# Mutating a nanobody against a thioesterase domain

The target was a thioesterase domain-containing protein, possibly represented by just one of its domains, and the binder was a nanobody (VHH).

Target sequence: MTAVGDPGPFSAHLGFRVVRADGDGAVVEADPGPEHLNGGGILHGGYLSALLDSATGWAVHAAGPEGMIAPHVQLNAQFLKAGVAGQPLVCTATCTSVGGRICTTQGEVTQAGRVIARATGTHAVISRG

Starting nanobody: QVQLVESGGGVVQPGRSLRLSCAASGSTSSIIDMGWYRQAPGKQRELVASIVTEGDYTNYADSVKGRFTISRDNSKNTMYLQMNSLKPEDTAVYYCYALDSPDDDYDYADIHLYWGQGTQVTVSS

Predicted structure:
């Protein structure tokens, strides 16, 4: 499945691909490699957090009015199961509310059918477009 | 507990091949990922190749892709690294690793990373 948008330089550096972003949510895919591991040989929590940040950001972008800018002011991540390099990741996110000043999101990372991480996001609207 | 023993290292000329073996023993039924790291003098240890037990998904460092092949023989609890077209920059100590997840549940509290003792590979003219 081809990517549907420009992920920006940090997400591109990490290899994230936006597969879908619309009013129903966002899907970001990744192919973790050895550079994404922690010292214990499993996926780094910061790498998973970056993936959740990307997907929830896309979910807000797609759910709000054209031109809305609403950066994260909070991302709360839970790491539920260990992830491994060499198996694809899928991060799904939805925008749970679009308010005049605040948007909220949630996201989930799966690997091989296992939910390995989740997050909630809070986004401050700084421009409505 | 898991013990890993590497073998097959040696000195070879550029362009030649070597096959490394990693024999696993002990409580091996819950190993979820195995592979090879290498470390050259003065360099950080880097992943060379890995194979995930579920689905036999493999991963290779860009520097070895197309030249090295990782495989498993589950009947012997042994993993292999076929290293073709060896270059001087492949010179390193090669370490086998195994990632163990008891009950195959991927719980953080139970994940263990095991290492072999290392085997030297030297590629020189």

The site combined loops with a short stretch of strand. The nanobody's CDR3 lay along target residues Phe79 to Ala82 and against Ile42, while CDR2 met Val84, Gly86 to Pro88, and Arg114. Residues are numbered sequentially along each chain, without an antibody numbering scheme.

All structures and changes in binding were computed, and none was checked by measurement. Each mutant was compared with the parent sequence, meaning the best design up to that point. Mutations always refer to the nanobody.

## E54K/Y57R

In CDR2, Glu54 formed a salt bridge with target Arg114, and Tyr57 rested on target Gly86, Gln87 and Pro88. The double mutant ranked worse and had no reliable pose. Two new positive charges near an arginine may have replaced attraction with repulsion.

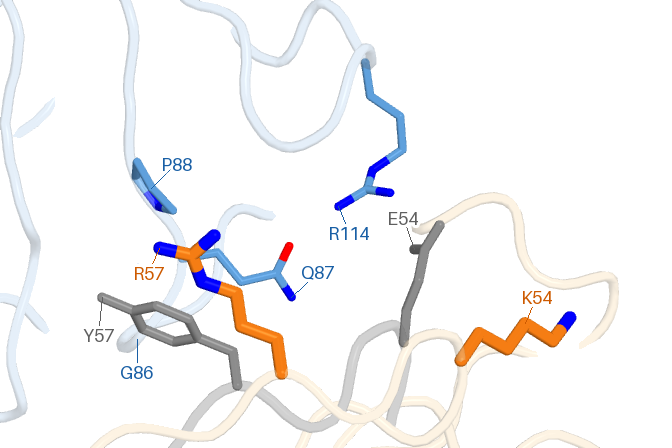
E54K/Y57R is shown near target Gly86, Gln87, Pro88 and Arg114, with old side chains gray, new ones orange and target residues blue. Dashes in these pictures mark polar contacts in a single prediction; the text counts only contacts that most of the models share.

## I32L/L99M

Ile32 in CDR1 grazed target Val84, and Leu99 in CDR3 packed against target Ile42. Replacing both was predicted to be strongly deleterious, and the complex could not be modelled with confidence. Both positions stayed hydrophobic, so side-chain shape may have mattered.

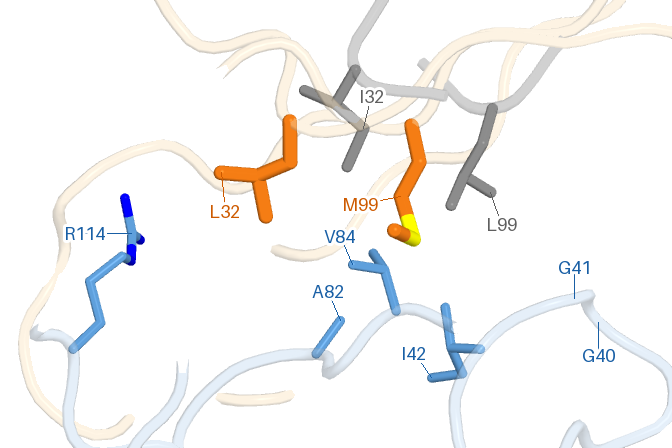
I32L/L99M is shown with target Gly40 to Ile42, Ala82, Val84 and Arg114.

## V52T/N59Y

Val52 lay against target Val84 and Gln87, and Asn59 against target Pro34. This CDR2 mutant ranked far worse, with its placement uncertain. Threonine put a hydroxyl into a packing contact and tyrosine demanded more room than asparagine, so either could have been responsible.

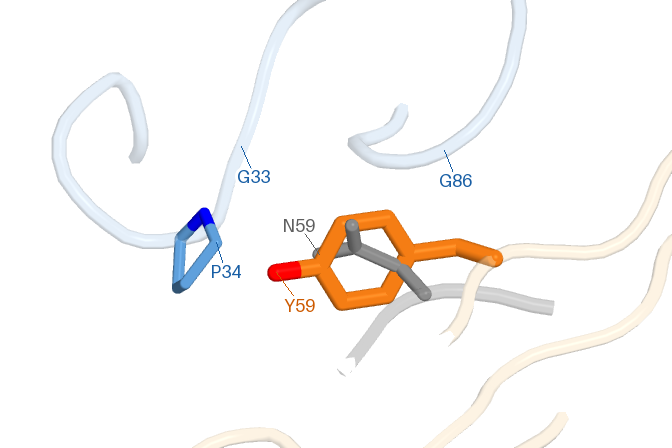
N59Y is shown beside target Gly33, Pro34 and Gly86.

## V52I/D105S

Here Val52, the neighbor of target Val84 and Gln87, was enlarged, and Asp105, whose backbone hydrogen-bonded to target Lys81, became serine. The predicted effect was very harmful, and no dependable pose emerged. Serine retains the backbone groups, so crowding at 52 or the loss of negative charge near the lysine were plausible causes.

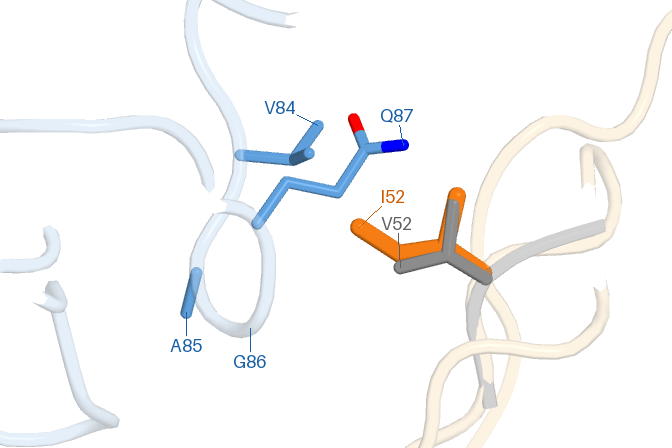
V52I is overlaid on the earlier pose, near target Val84 to Gln87.

## T53A/D100S

Neither Thr53 in CDR2 nor Asp100 in CDR3 made a persistent contact with the target. Shortening them was predicted to be neutral, and the parent sequence was kept. The new residues also stayed clear of the target, which probably explains the tolerance.

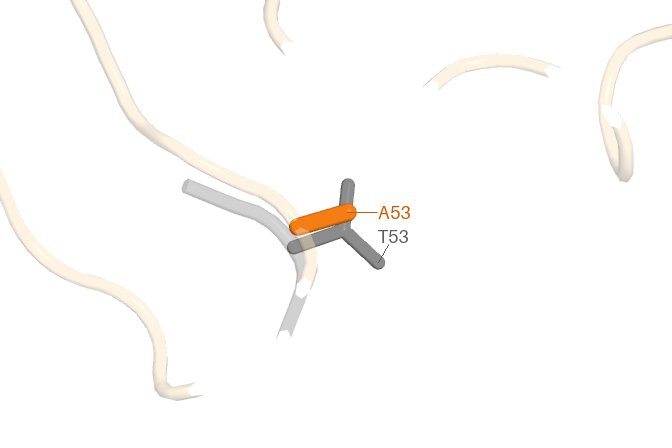
T53A is shown with no target residue near enough to draw.

## T53P/L99H/I111L

Thr53 had no stable contact, Leu99 leaned on target Ile42, and Ile111 brushed target Ile42 and Ala82. The triple mutant ranked much worse and could not be placed reliably. Proline may have distorted CDR2, or polar histidine may have suited Ile42 poorly, but the effects could not be separated.

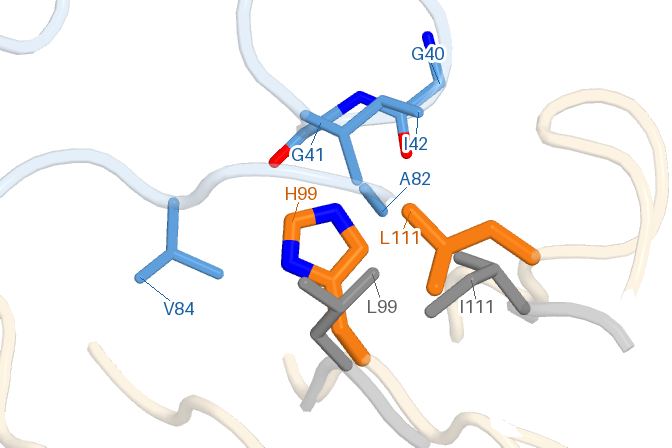
L99H/I111L is overlaid on the earlier pose, with target Gly40 to Ile42, Ala82 and Val84.

## Y106F

Tyr106 in CDR3 packed against target Lys81, Ala82 and Arg114 and shared a backbone hydrogen bond with Ala82. Removing just its hydroxyl was predicted to be strongly deleterious, leaving the pose unresolved. The hydroxyl had no identified hydrogen bond, so the contacts did not explain the size of the loss.

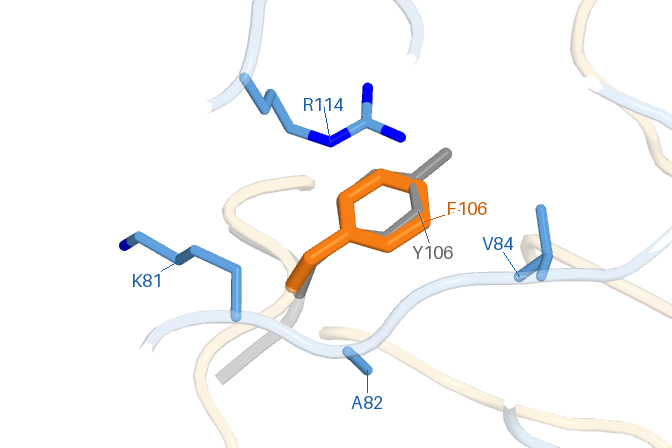
Y106F is shown among target Lys81, Ala82, Val84 and Arg114.

## Y106W/Y108L

Tyr106, on target Lys81, Ala82 and Arg114, was mutated together with Tyr108, which covered target Ile42 and Phe79 to Ala82 and hydrogen-bonded to the Lys81 backbone. The mutant ranked about level with the parent sequence and was not adopted.

Trp106 reached target Val84 but left Lys81. Leu108 lost Ile42 and the bond to Lys81, while pairing its backbone with target Leu80. CDR2 also lost some packing, so gains and losses may have cancelled.

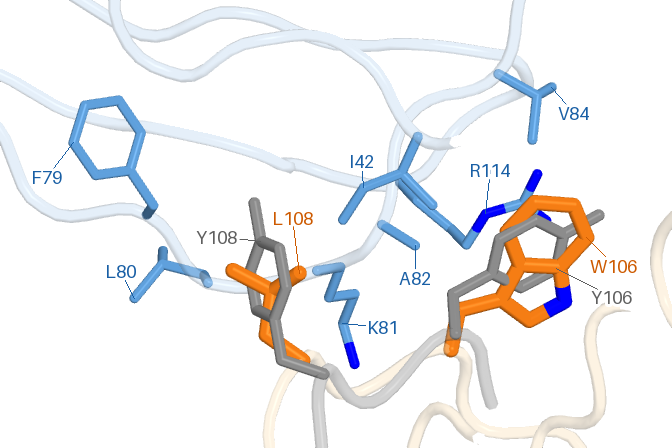
Y106W/Y108L is shown with target Ile42, Phe79 to Ala82, Val84 and Arg114.

## Y106W

Tyr106, which contacted target Lys81, Ala82 and Arg114, was next changed to tryptophan alone. This mutant was predicted to bind better and became the parent sequence.

Trp106 kept those contacts and the backbone bond to Ala82, and added target Val84. The broad indole probably covered more of the nonpolar surface offered by valine and the stems of lysine and arginine. Elsewhere, Tyr108 paired its backbone with target Leu80, Asn59 gained target Gly86, and Leu99 moved from target Ile42 to Gly41, while Val52 lost target Gln87 and Tyr57 lost target Pro88. Comparison with the previous mutant suggested that Y108L had offset the benefit of tryptophan.

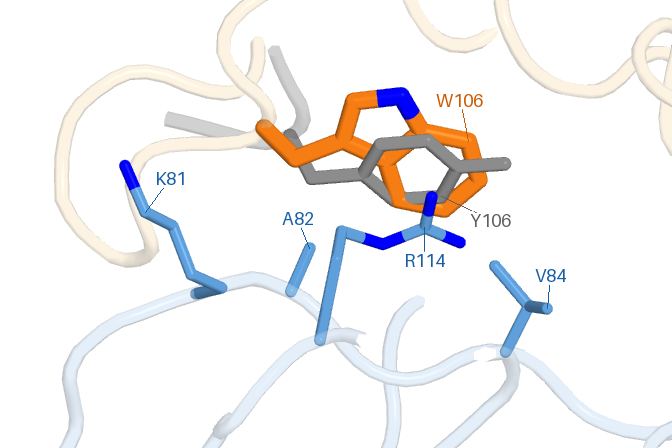
Y106W is shown against target Lys81, Ala82, Val84 and Arg114.

## L99Y/S101G

Leu99 now sat against target Gly41, whereas Ser101 had no lasting contact. Mutating the pair was predicted to be very harmful, and no trustworthy complex resulted. The ring may have been hard to accommodate in this setting, or glycine may have made CDR3 too flexible.

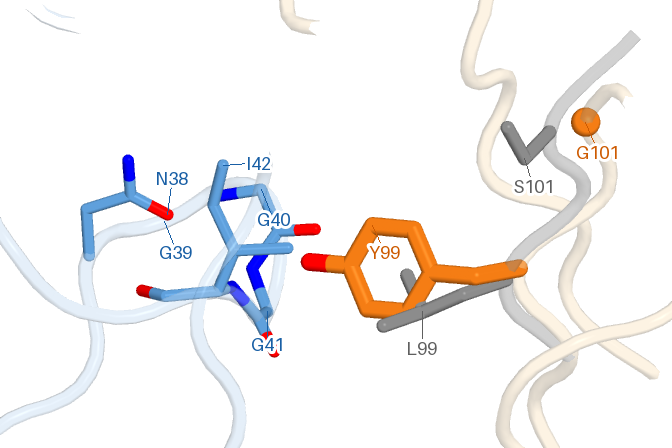
L99Y/S101G is overlaid on the earlier pose, beside target Asn38 to Ile42.

## V52I/Y57S/W106K

Val52 touched target Val84, Tyr57 touched target Gln87, and Trp106 spanned target Lys81, Ala82, Val84 and Arg114. This combination ranked far below the parent sequence and lacked a reliable pose. It removed two aromatic surfaces and introduced a positive charge near two basic target residues, both likely liabilities.

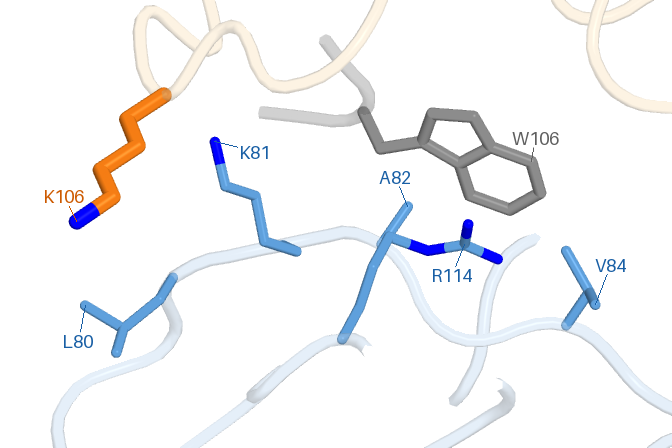
W106K is overlaid on the earlier pose, with target Leu80 to Ala82, Val84 and Arg114.

## L99Y/I111M

Leu99, on target Gly41, was replaced along with Ile111, which by now packed against target Ile42 and Ala82. The mutant was predicted to bind much worse, and its position was uncertain. Flexible methionine may have fitted less snugly than branched isoleucine, although the tyrosine could also have contributed.

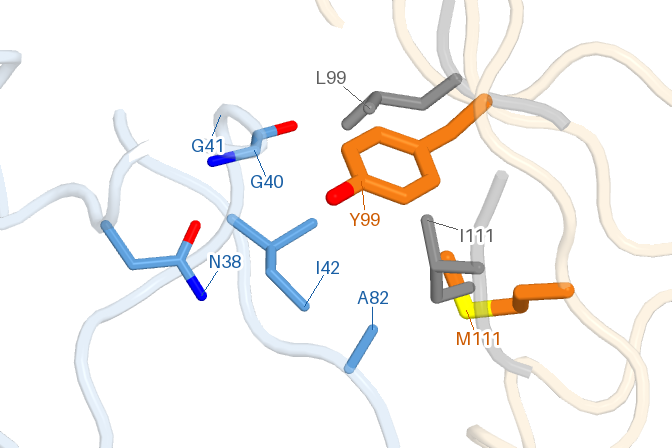
L99Y/I111M is shown near target Asn38, Gly40 to Ile42 and Ala82.

## Y108F

Tyr108 packed on target Ile42 and Phe79 to Lys81, with a backbone hydrogen bond to Leu80. Deleting its hydroxyl was predicted to be deleterious. Phe108 preserved all these contacts, but nanobody Asp107 lost a salt bridge to target Lys81, suggesting that the cost arose indirectly through the neighboring loop.

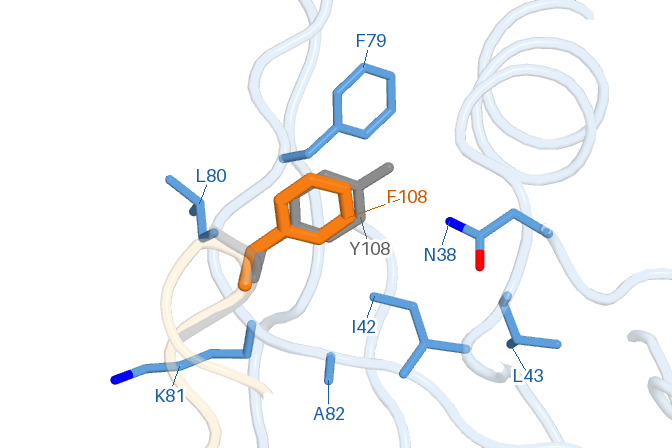
Y108F is shown with target Asn38, Ile42, Leu43 and Phe79 to Ala82.

## V52M/N59I/L99I

Val52 contacted target Val84, Asn59 contacted target Pro34 and Gly86, and Leu99 contacted target Gly41. With all three replaced, the mutant ranked far worse and gave no convincing pose. Isoleucine at 59 may have been a poor match for the exposed backbone around Gly86, but no mutation could be singled out.

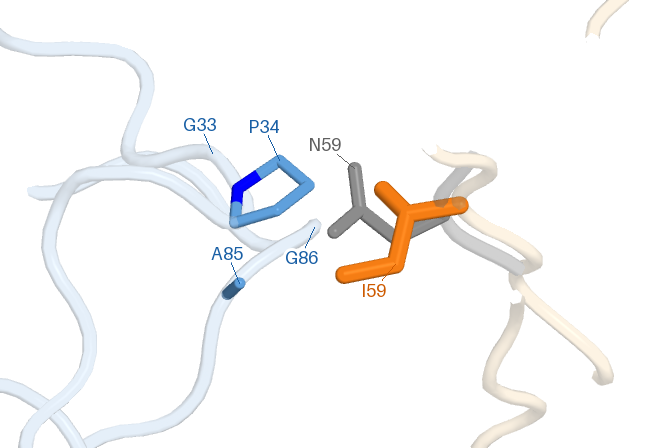
N59I is shown near target Gly33, Pro34, Ala85 and Gly86.

## D33L/L99Y

Asp33 in CDR1 had no consistent contact, and Leu99 rested on target Gly41. The pair was predicted to be strongly beneficial, and the mutant became the parent sequence.

The nanobody shifted on the target. Leu33 packed against target Gln87, while Tyr99 packed on target Val84 and hydrogen-bonded to the backbones of target Gly41 and Ala85. Nanobody Ser50 gained hydrogen bonds to target Gln87 and the Gly86 backbone, and Leu47 settled on Gly86. The Glu54 salt bridge to target Arg114 was lost, as was the packing of Val52 on target Val84 and of Tyr57 on Gln87.

L99Y had appeared in two mutants that ranked far worse, so its value seemed to depend on its partners. Removing the charge at 33 may have allowed a pose in which tyrosine could bridge two target loops, but neither mutation was tested alone.

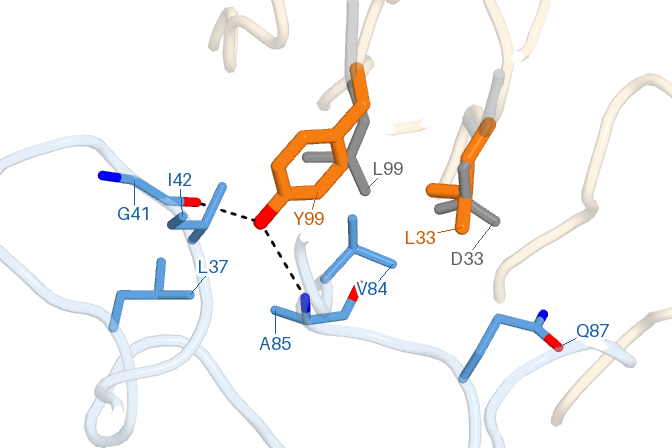
D33L/L99Y is shown with the binders superimposed, near target Leu37, Gly41, Ile42, Val84, Ala85 and Gln87.

## L33I/D105E/I111F

Leu33 lay on target Gln87, Asp105 bonded through its backbone to target Lys81, and Ile111 packed on target Ala82. This mutant ranked much worse, and modelling did not settle on a pose. Phenylalanine may have been too bulky at 111, or isoleucine's branching may have fitted badly at 33.

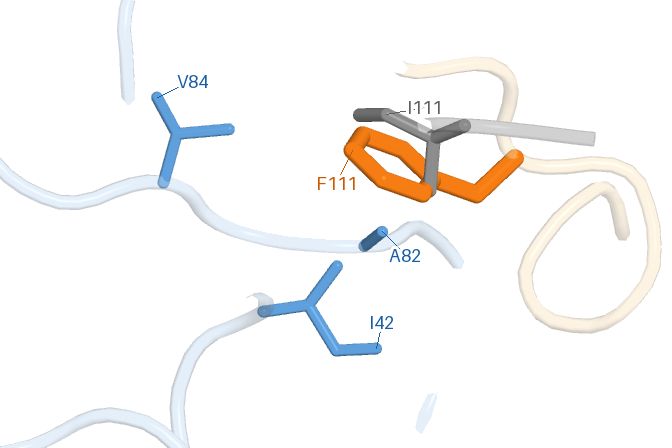
I111F is shown beside target Ile42, Ala82 and Val84.

## D103N/D105E/Y108I

Asp103 made no steady contact, and the Asp105 backbone bonded to target Lys81. Tyr108 packed on target Ile42, Phe79, Lys81 and Ala82 and hydrogen-bonded to the Lys81 backbone. The three mutations together were predicted to be helpful and were carried into the parent sequence.

Asn103 remained off the target, and Glu105 kept the backbone bond. Ile108 gave up the tyrosine's hydrogen bond but added target Leu80 to its packing. A compact hydrophobic residue may have suited this patch in the shifted pose, although leucine and phenylalanine had not helped earlier and the credit could not be divided. The result also suggested that D105E alone did not account for the previous loss.

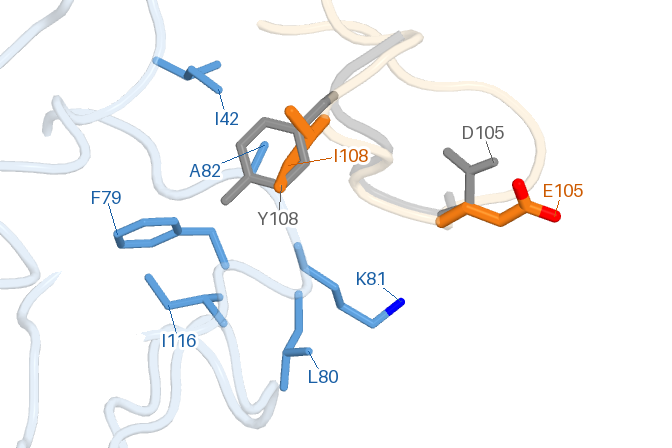
D105E/Y108I is shown with target Ile42, Phe79 to Ala82 and Ile116.

## V52R/D104V/W106V

Val52 now packed on target Gln87, and Asp104 formed a salt bridge with target Arg114. Trp106 covered target Lys81, Val84 and Arg114 and paired its backbone with Ala82. The mutant was predicted to bind far worse and had no credible pose. Losing both the acid and the indole at Arg114, while adding a positive charge, probably undermined that part of the interface.

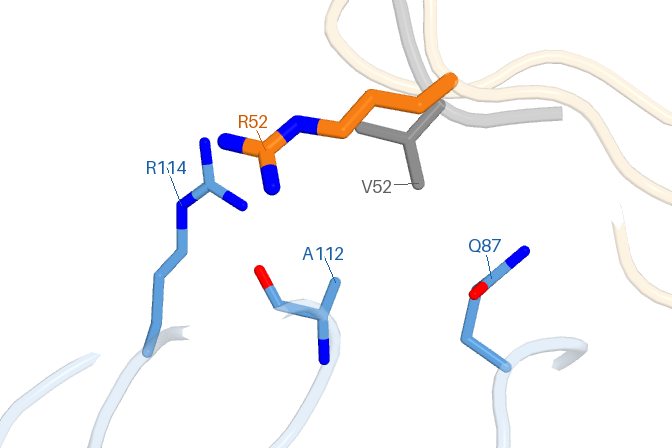
V52R is overlaid on the earlier pose, near target Gln87, Ala112 and Arg114.

## The final design

The best design carried D33L/L99Y/D103N/D105E/Y106W/Y108I. It ranked far better than the starting nanobody, and its interface was predicted with confidence.

Final nanobody: QVQLVESGGGVVQPGRSLRLSCAASGSTSSIILMGWYRQAPGKQRELVASIVTEGDYTNYADSVKGRFTISRDNSKNTMYLQMNSLKPEDTAVYYCYAYDSPNDEWDIADIHLYWGQGTQVTVSS

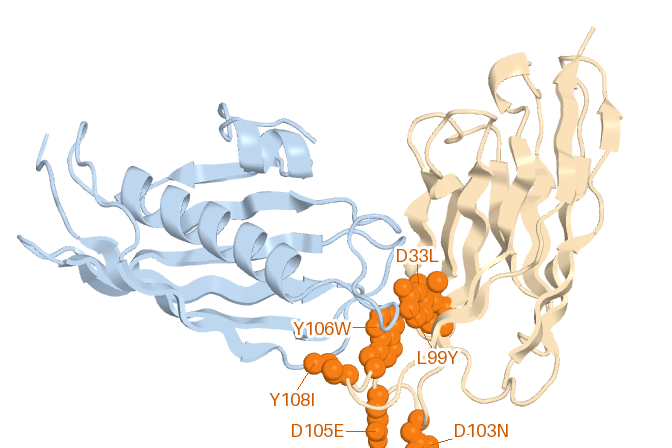
The final complex is shown with the target pale blue, the nanobody pale orange and the side chains that differ from the start as orange spheres.

## What the predictions favored at this site

The predictions favored a CDR3 that followed target Phe79 to Ala82, with backbone hydrogen bonds from positions 105 and 106. The clearest preference was tryptophan at 106, covering target Lys81, Val84 and Arg114. Isoleucines at 108 and 111 supplied compact hydrophobic packing on target Ile42 and Ala82, and an acid at 104 met target Arg114.

The target's exposed loop backbone was matched by polar groups. Nanobody Tyr99 bonded to target Gly41 and Ala85, Tyr97 to Ala85, and Tyr37, Ser50 and Asn59 to Gly86. Tyrosine at 99 was favored only in company with Leu33, which joined Val52 against target Gln87. Nanobody Tyr57 lay on target Ala112 and Gly113, while framework Tyr37, Arg45 and Trp115 packed around target Pro34.

The predictions disfavored phenylalanine in place of tyrosine at 106 or 108. Mutants that added positive charge near target Arg114, put a small residue at 106, or replaced Val52, Asn59 or Ile111 also ranked poorly, although those changes always came in combinations and remain less certain as individual rules.